# Shaping a helical minibinder against an archaeal DUF2299 protein

How do you cover a greasy surface without stranding the charges around it? That was the problem posed by this DUF2299 domain-containing protein from Archaea, where hydrophobic strands and a helical segment lay among lysines and acidic side chains. All the structures and outcomes here were predicted by computation, and none was measured experimentally.

Target sequence: MNFQFYLEKLHDSEKFKEFKNENKDAYLCSGFFILDKTGKGDKSHLDFYIPSKEKMFSFQLEDGIKLVPVEILGKKVPEKILEDIDFNFEDMEKLINEEMEKENIKNKVQKIMFSLQKLKGKEFLVGTVFITIMGLLKVNIDINIKKITDFEKKSFLDMMNITGKRK

Starting binder, a 71-residue design with three helices and the first baseline: SYMSDLENEQFISFMYLFFKFEQFGADDPETFNEDAKKVIAVAKKFVEDNPDSLFADDIKKFIAQLEREMQ

Co-folded model of the target and the binder:
Amino acid sequence: MNFQFYLEKLHDSEKFKEFKNENKDAYLCSGFFILDKTGKGDKSHLDFYIPSKEKMFSFQLEDGIKLVPVEILGKKVPEKILEDIDFNFEDMEKLINEEMEKENIKNKVQKIMFSLQKLKGKEFLVGTVFITIMGLLKVNIDINIKKITDFEKKSFLDMMNITGKRK
Amino acid sequence: SYMSDLENEQFISFMYLFFKFEQFGADDPETFNEDAKKVIAVAKKFVEDNPDSLFADDIKKFIAQLEREMQ
């Protein structure tokens, strides 16, 4: 699936047209995607921030189009993701599989969760790859050059480690 | 690992909020505590509803870690 397909689906919807008419300053700031290898649990969420209201909403596209409010964490204003970004999820999965082969990781992929983010002017995917035998891979992909910039095998607990992040 | 529909839905909700917490990390203790309380609430709900989940023990440890980092 191409990322632009989700944007086109959203922009063609009456729900998004009404949302933008009522929130003209709203912009895309993040996304959340699940590639479920069973094919039944796929998720596609596009998040919009409304600066004038200081609120964030998520459009959930996996079963029609649902609009839900989401929690804003921290005090940082989310960076705007320009909607001209273009990538294909199968190509991102291919990059991950190639890196797994290079690292001699033979476990099967069960599920990939992608977080589309922009931080300090850079747009990237943070991937959490669930593999067989309770394994987990943390991956960062620069979506502008379409290359893996970080790849680590982790336990689930190690991935969630927050020690030392706050002083 | 096999999950029921409820467990899977709640796990996804936790992971979504965790990604936001990681992405927007707070620089000051007050904001960190406010954000941490929101994440803990969702994490505790998962553990309470899914005590036999393969992720339950790790999420419990995460909750404890987060509580130690709060004031």

## 1. Phe19Gln/Phe62Tyr

Binder Phe19, in helix 1, lay against target Phe32, Met113 and Ser115, while Phe62, in helix 3, met target Met160. With these edits, predicted affinity held steady, and the baseline stayed. Gln19 kept only target Phe32, and Tyr62 still met Met160, suggesting that the ring at 19 was dispensable.

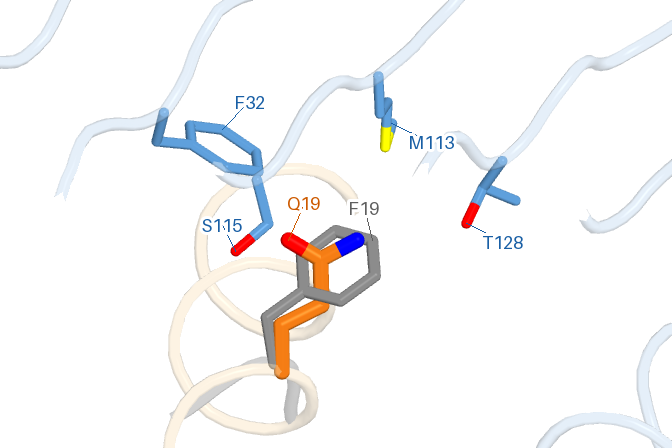
Phe19Gln near target Phe32, Met113 and Ser115, with the old side chain gray, the new one orange and target residues blue. Throughout, dashed lines are the polar contacts of just the one model drawn; the description keeps to bonds found in a majority of the models.

## 2. Asn8Asp/Phe21Tyr

In binder helix 1, Asn8 hydrogen-bonded to target Lys111 and Phe21 rested on target Leu73. Predicted binding went up, and this variant became the baseline. Asp8 formed a salt bridge with Lys111 and touched target Lys40, which also paired with binder Asp5. Tyr21 stayed on Leu73. The charge pairing plausibly outweighed Asp8's proximity to target Asp36, though neither edit was tested alone.

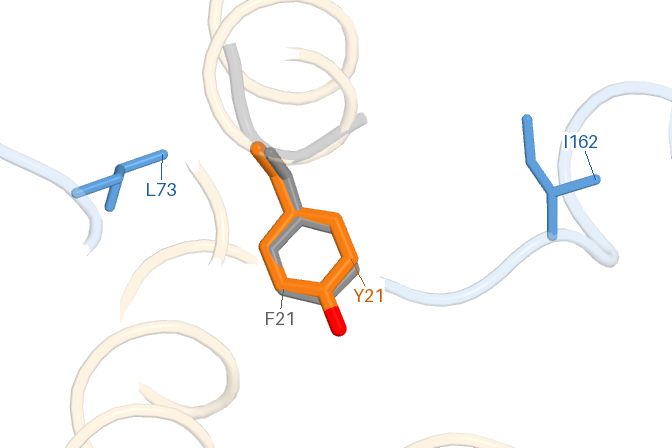
Phe21Tyr beside target Leu73 and Ile162.

## 3. Lys38Phe/Ile59Ala

Binder Lys38, in helix 2, bridged to target Glu71 and contacted Ile72 and Leu73; Ile59, in helix 3, touched target Phe156 and Met160. The edits weakened predicted binding and were dropped. Phe38 merely leaned on Glu71, and Ala59 had no lasting partner. Losing either the charge pair or the hydrophobic bulk could explain it.

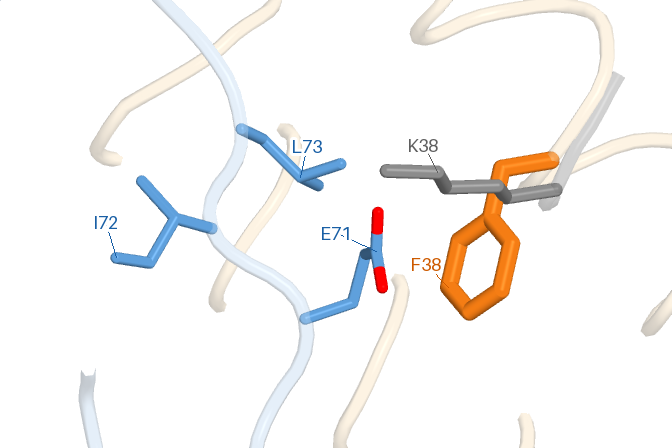
Lys38Phe with target Glu71, Ile72 and Leu73.

## 4. Tyr21Trp/Phe24Trp

Late in binder helix 1, Tyr21 touched target Leu73, and Phe24 touched target Met56, Leu73 and Pro78. Modelled in complex, this variant seemed a stronger binder and became the baseline. Trp21 spanned target Leu73 and Ile162, while Trp24 reached target Cys29, Ser30, Met56, Lys76 and Pro78. The larger rings probably covered surface that had been left open.

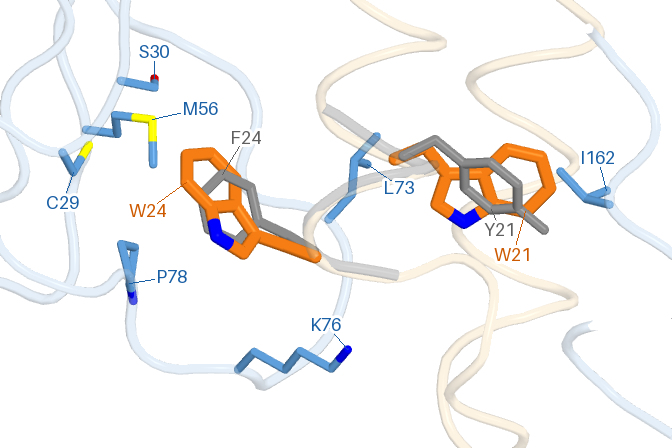
Tyr21Trp/Phe24Trp among target Cys29, Met56, Leu73, Pro78 and Ile162.

## 5. Ile12Trp/Asp58Ile

Binder Ile12, in helix 1, sat against target Phe32, Ile34 and Lys43; Asp58, in helix 3, lay beside target Phe156 and Leu157. Predicted affinity fell sharply, so the baseline stood. Trp12 shifted toward target Lys111, Met113 and Phe130, while Ile58 kept the same neighbours. Binder Phe11 and Phe19 each lost a contact, hinting that the indole crowded them.

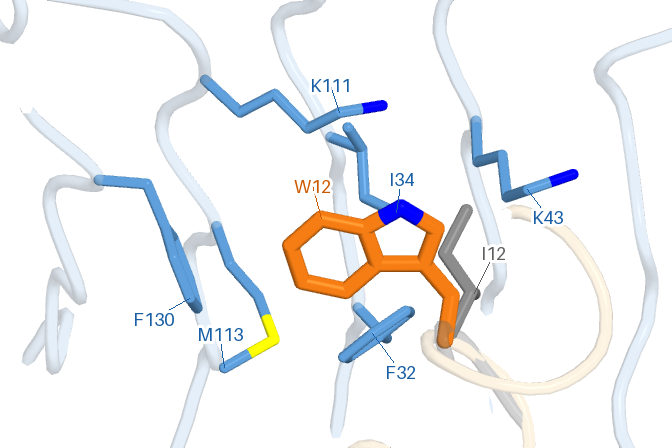
Ile12Trp with target Phe32, Ile34, Met113 and Phe130.

## 6. Trp21Phe/Gln65Ala

Binder Trp21 spanned target Leu73 and Ile162, and Gln65, in helix 3, hydrogen-bonded to target Thr163. Predicted binding was flat against the baseline, which was kept. Phe21 reached both hydrophobic partners, while Ala65 lost the bond. A smaller ring apparently sufficed, which hinted that Trp24 mattered more in variant 4.

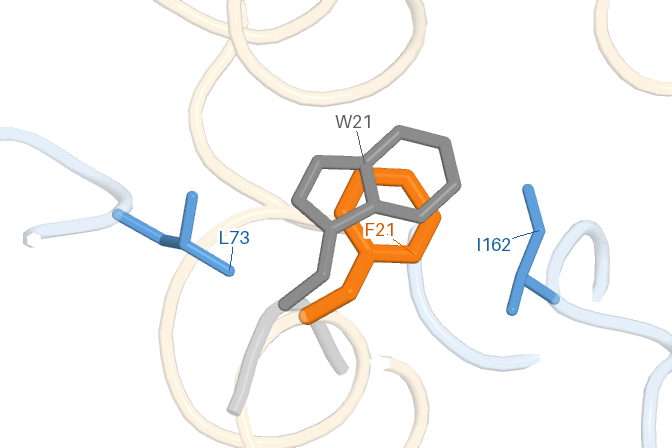
Trp21Phe near target Leu73 and Ile162.

## 7. Phe55Arg/Asp58Phe

In binder helix 3, Phe55 touched target Phe130 and Phe156, and Asp58 touched target Phe156 and Leu157. These edits made predicted binding much weaker and were discarded. Arg55 found no stable partner, whereas Phe58 retained both. Trading a ring for a charge beside aromatics was a likely cost, although variant 5 also replaced Asp58 and fared similarly.

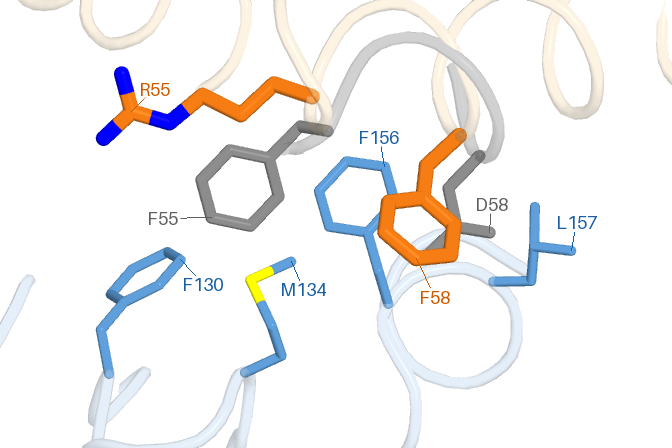
Phe55Arg/Asp58Phe with target Phe130, Phe156 and Leu157.

## 8. Met15Asp/Glu69Arg

Binder Met15, midway along helix 1, nestled among target Met113, Phe156, Met159 and Met160. Glu69, in helix 3, touched target Thr163 and paired with Arg166. The modelled variant looked a far weaker binder and was set aside. Asp15 kept only Met113, and Arg69 just grazed target Ile162. Putting a carboxylate in a greasy hollow was probably expensive, and the charge reversal may have added to it.

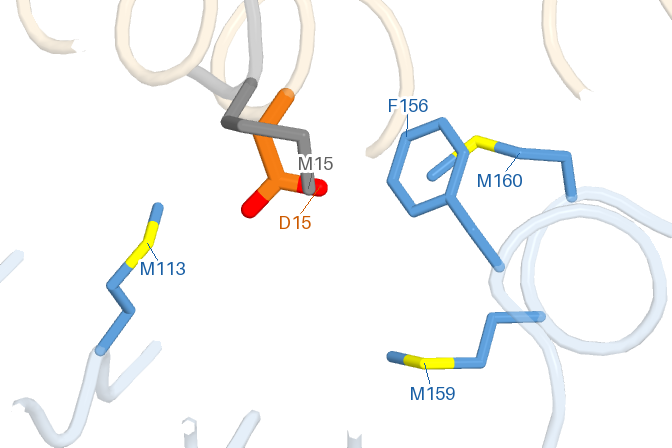
Met15Asp among target Met113, Phe156, Met159 and Met160.

## 9. Asp27Glu/Asp35Glu

Binder loop residue Asp27 paired with target Lys76 and touched Lys165; Asp35, in helix 2, met target Leu73 and the Gly74 backbone. Predicted affinity fell, leaving the baseline unchanged. Glu35 preserved its contacts, but Glu27 only brushed target Arg166. The longer acid may have been unable to hold the salt bridge.

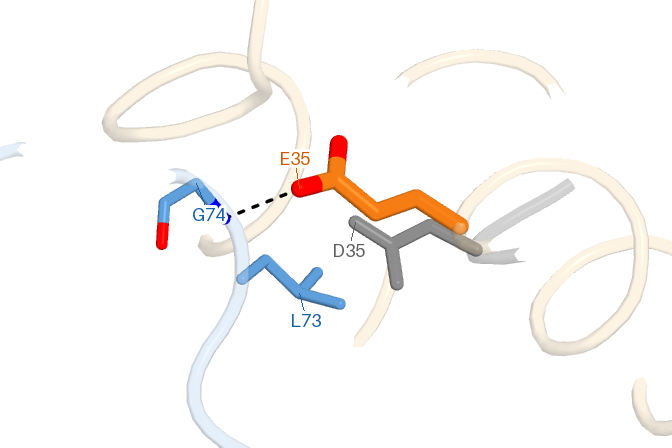
Asp35Glu beside target Leu73 and Gly74.

## 10. Glu22Asp/Glu30Gln

Binder Glu22, in helix 1, paired with target Lys165, and loop residue Glu30 with target Lys75. Computed binding stayed level, and neither edit was kept. Both new residues lacked persistent contacts. Perhaps these salt bridges were worth little because water competed for the charges.

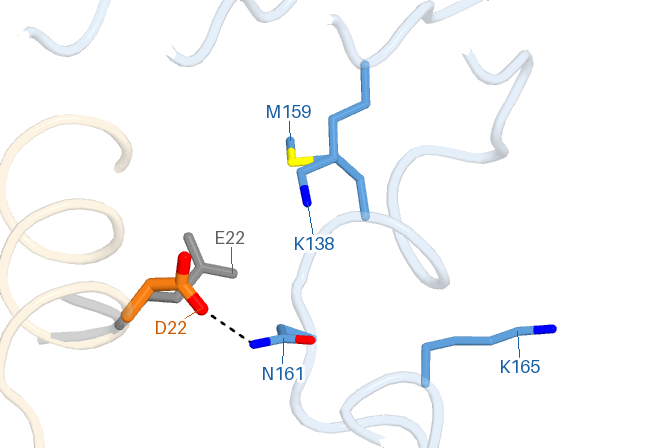
Glu22Asp with target Lys138 and Lys165.

## 11. Phe18Tyr/Lys20Gly

In binder helix 1, Phe18 covered target Met160 and Ile162, while Lys20 hydrogen-bonded to target Ser30 and paired with Asp47. The edits weakened predicted binding and were not retained. Tyr18 kept both partners, but Gly20 scarcely reached target Leu73. Glycine was the likelier culprit, since it removed the polar anchors and tends to loosen helices.

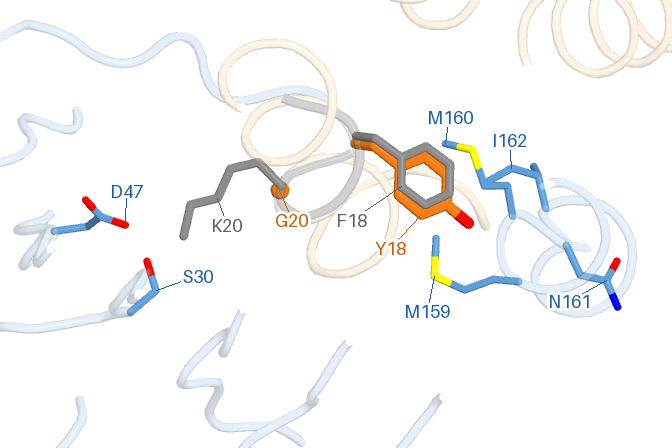
Phe18Tyr/Lys20Gly with target Ser30, Asp47, Met160 and Ile162.

## 12. Lys38Arg/Lys61Arg

Binder Lys38 paired with target Glu71, and Lys61, in helix 3, lay along target Leu157. In the model, this variant seemed to bind no differently, so the baseline remained. Both arginines reproduced those contacts, suggesting that either long, positive side chain would serve.

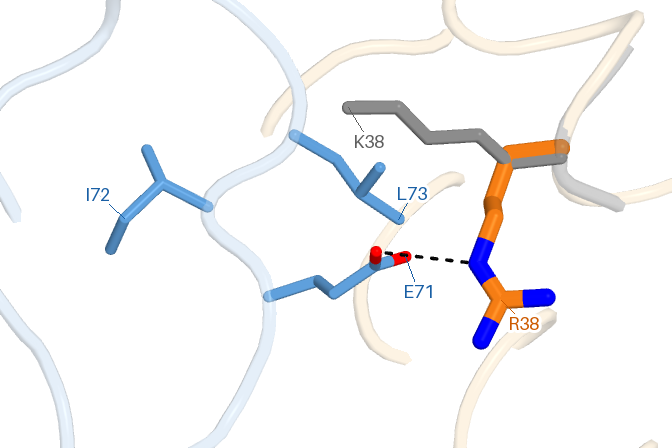
Lys38Arg near target Glu71, Ile72 and Leu73.

## 13. Ala26Val/Phe62Tyr

Binder loop residue Ala26 touched target Ile162, and Phe62 touched target Met160. Predicted affinity dropped, and the variant was passed over. Val26 met target Lys76 instead, while Tyr62 stayed on Met160. Since variant 1 had tolerated Tyr62, albeit on an earlier baseline, the branched valine was the more likely problem.

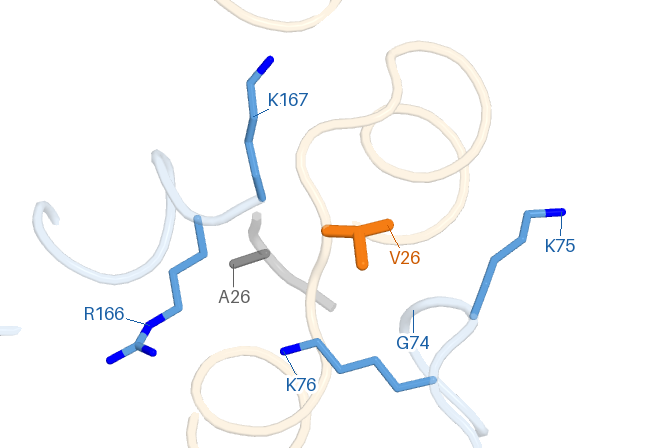
Ala26Val near target Lys75, Lys76 and Arg166, with the old binder laid onto the new pose.

## 14. Phe32Glu/Phe55Trp

Binder Phe32, in helix 2, rested on target Ile162 and Arg166; Phe55 rested on target Phe130 and Phe156. Predicted binding went down, and the baseline held. Glu32 bridged to Arg166 but left Ile162, while Trp55 added target Met134. These gains may not have repaid the lost hydrophobic cover and the broken binder contacts with target Lys75 and Lys76.

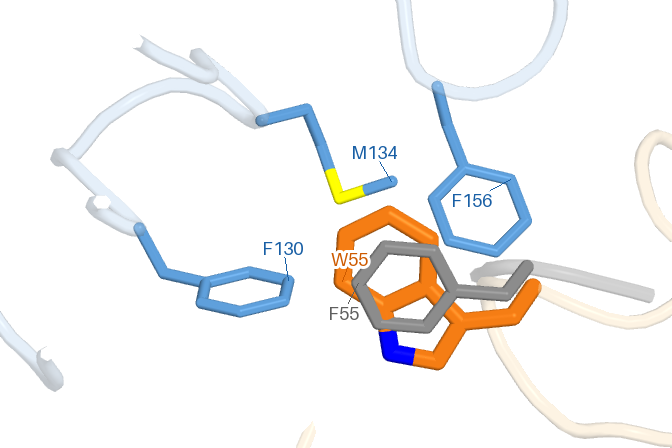
Phe55Trp with target Phe130, Met134 and Phe156.

## 15. Asp5His/Leu17Gly

In binder helix 1, Asp5 paired with target Lys40, and Leu17 touched target Glu71 and Leu73. The edits made computed binding weaker and were dropped. Neither replacement held a contact. Variant 6 had lost the same salt bridge without evident harm, so suspicion fell mainly on glycine, which uncovered Leu73 and may have softened the helix.

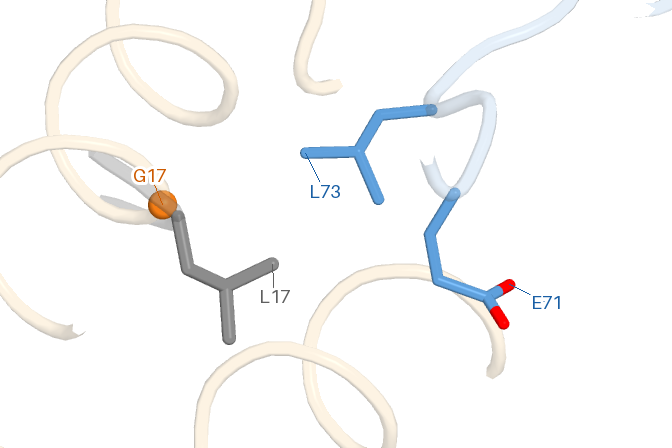
Leu17Gly beside target Glu71 and Leu73.

## 16. Phe19Leu/Leu54Glu

Binder Phe19 touched target Phe32 and Met113, and loop residue Leu54 touched target Met134. The modelled variant appeared to bind about equally well and was not adopted. Leu19 only skimmed target Phe32 and Thr128, while Glu54 stayed against Met134. As in variant 1, position 19 seemed forgiving.

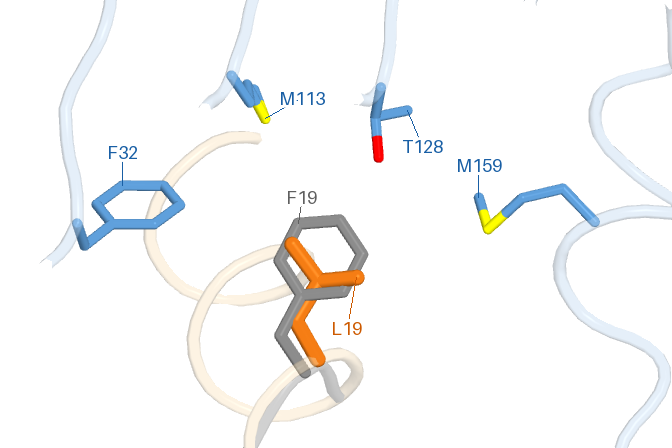
Phe19Leu with target Phe32, Met113 and Thr128.

## What this target wants from a binder

The best design was variant 4, carrying Asn8Asp/Phe21Trp/Phe24Trp relative to the start. It was predicted to bind far better than the starting design, with a confidently modelled interface.

Final sequence: SYMSDLEDEQFISFMYLFFKWEQWGADDPETFNEDAKKVIAVAKKFVEDNPDSLFADDIKKFIAQLEREMQ

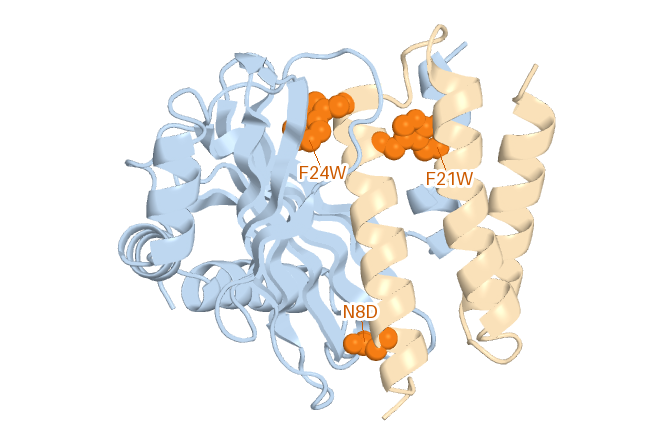
The final complex, with the target pale blue, the binder pale orange and side chains that differ from the start as orange spheres.

Because edits came in pairs, assignments to single positions remained inferences. The predictions favored a hydrophobic centre, with binder Ile12 on the target's strands and Met15, Phe55 and Ile59 around target Phe156. Near the target loop bearing Leu73, they favored Leu17, an aromatic at binder position 21 and tryptophan at 24.

Among polar binder residues, they favored Asp8 facing target Lys111, Lys20 facing target Asp47, the short Asp27 facing target Lys76, and lysine or arginine at 38 facing target Glu71. Binder positions 19, 22, 30, 54, 61 and 65 looked more permissive.

The predictions argued against charges at binder positions 15, 32 and 55, glycine within helix 1, extra bulk at 12 or 26, and hydrophobic replacements for Asp58.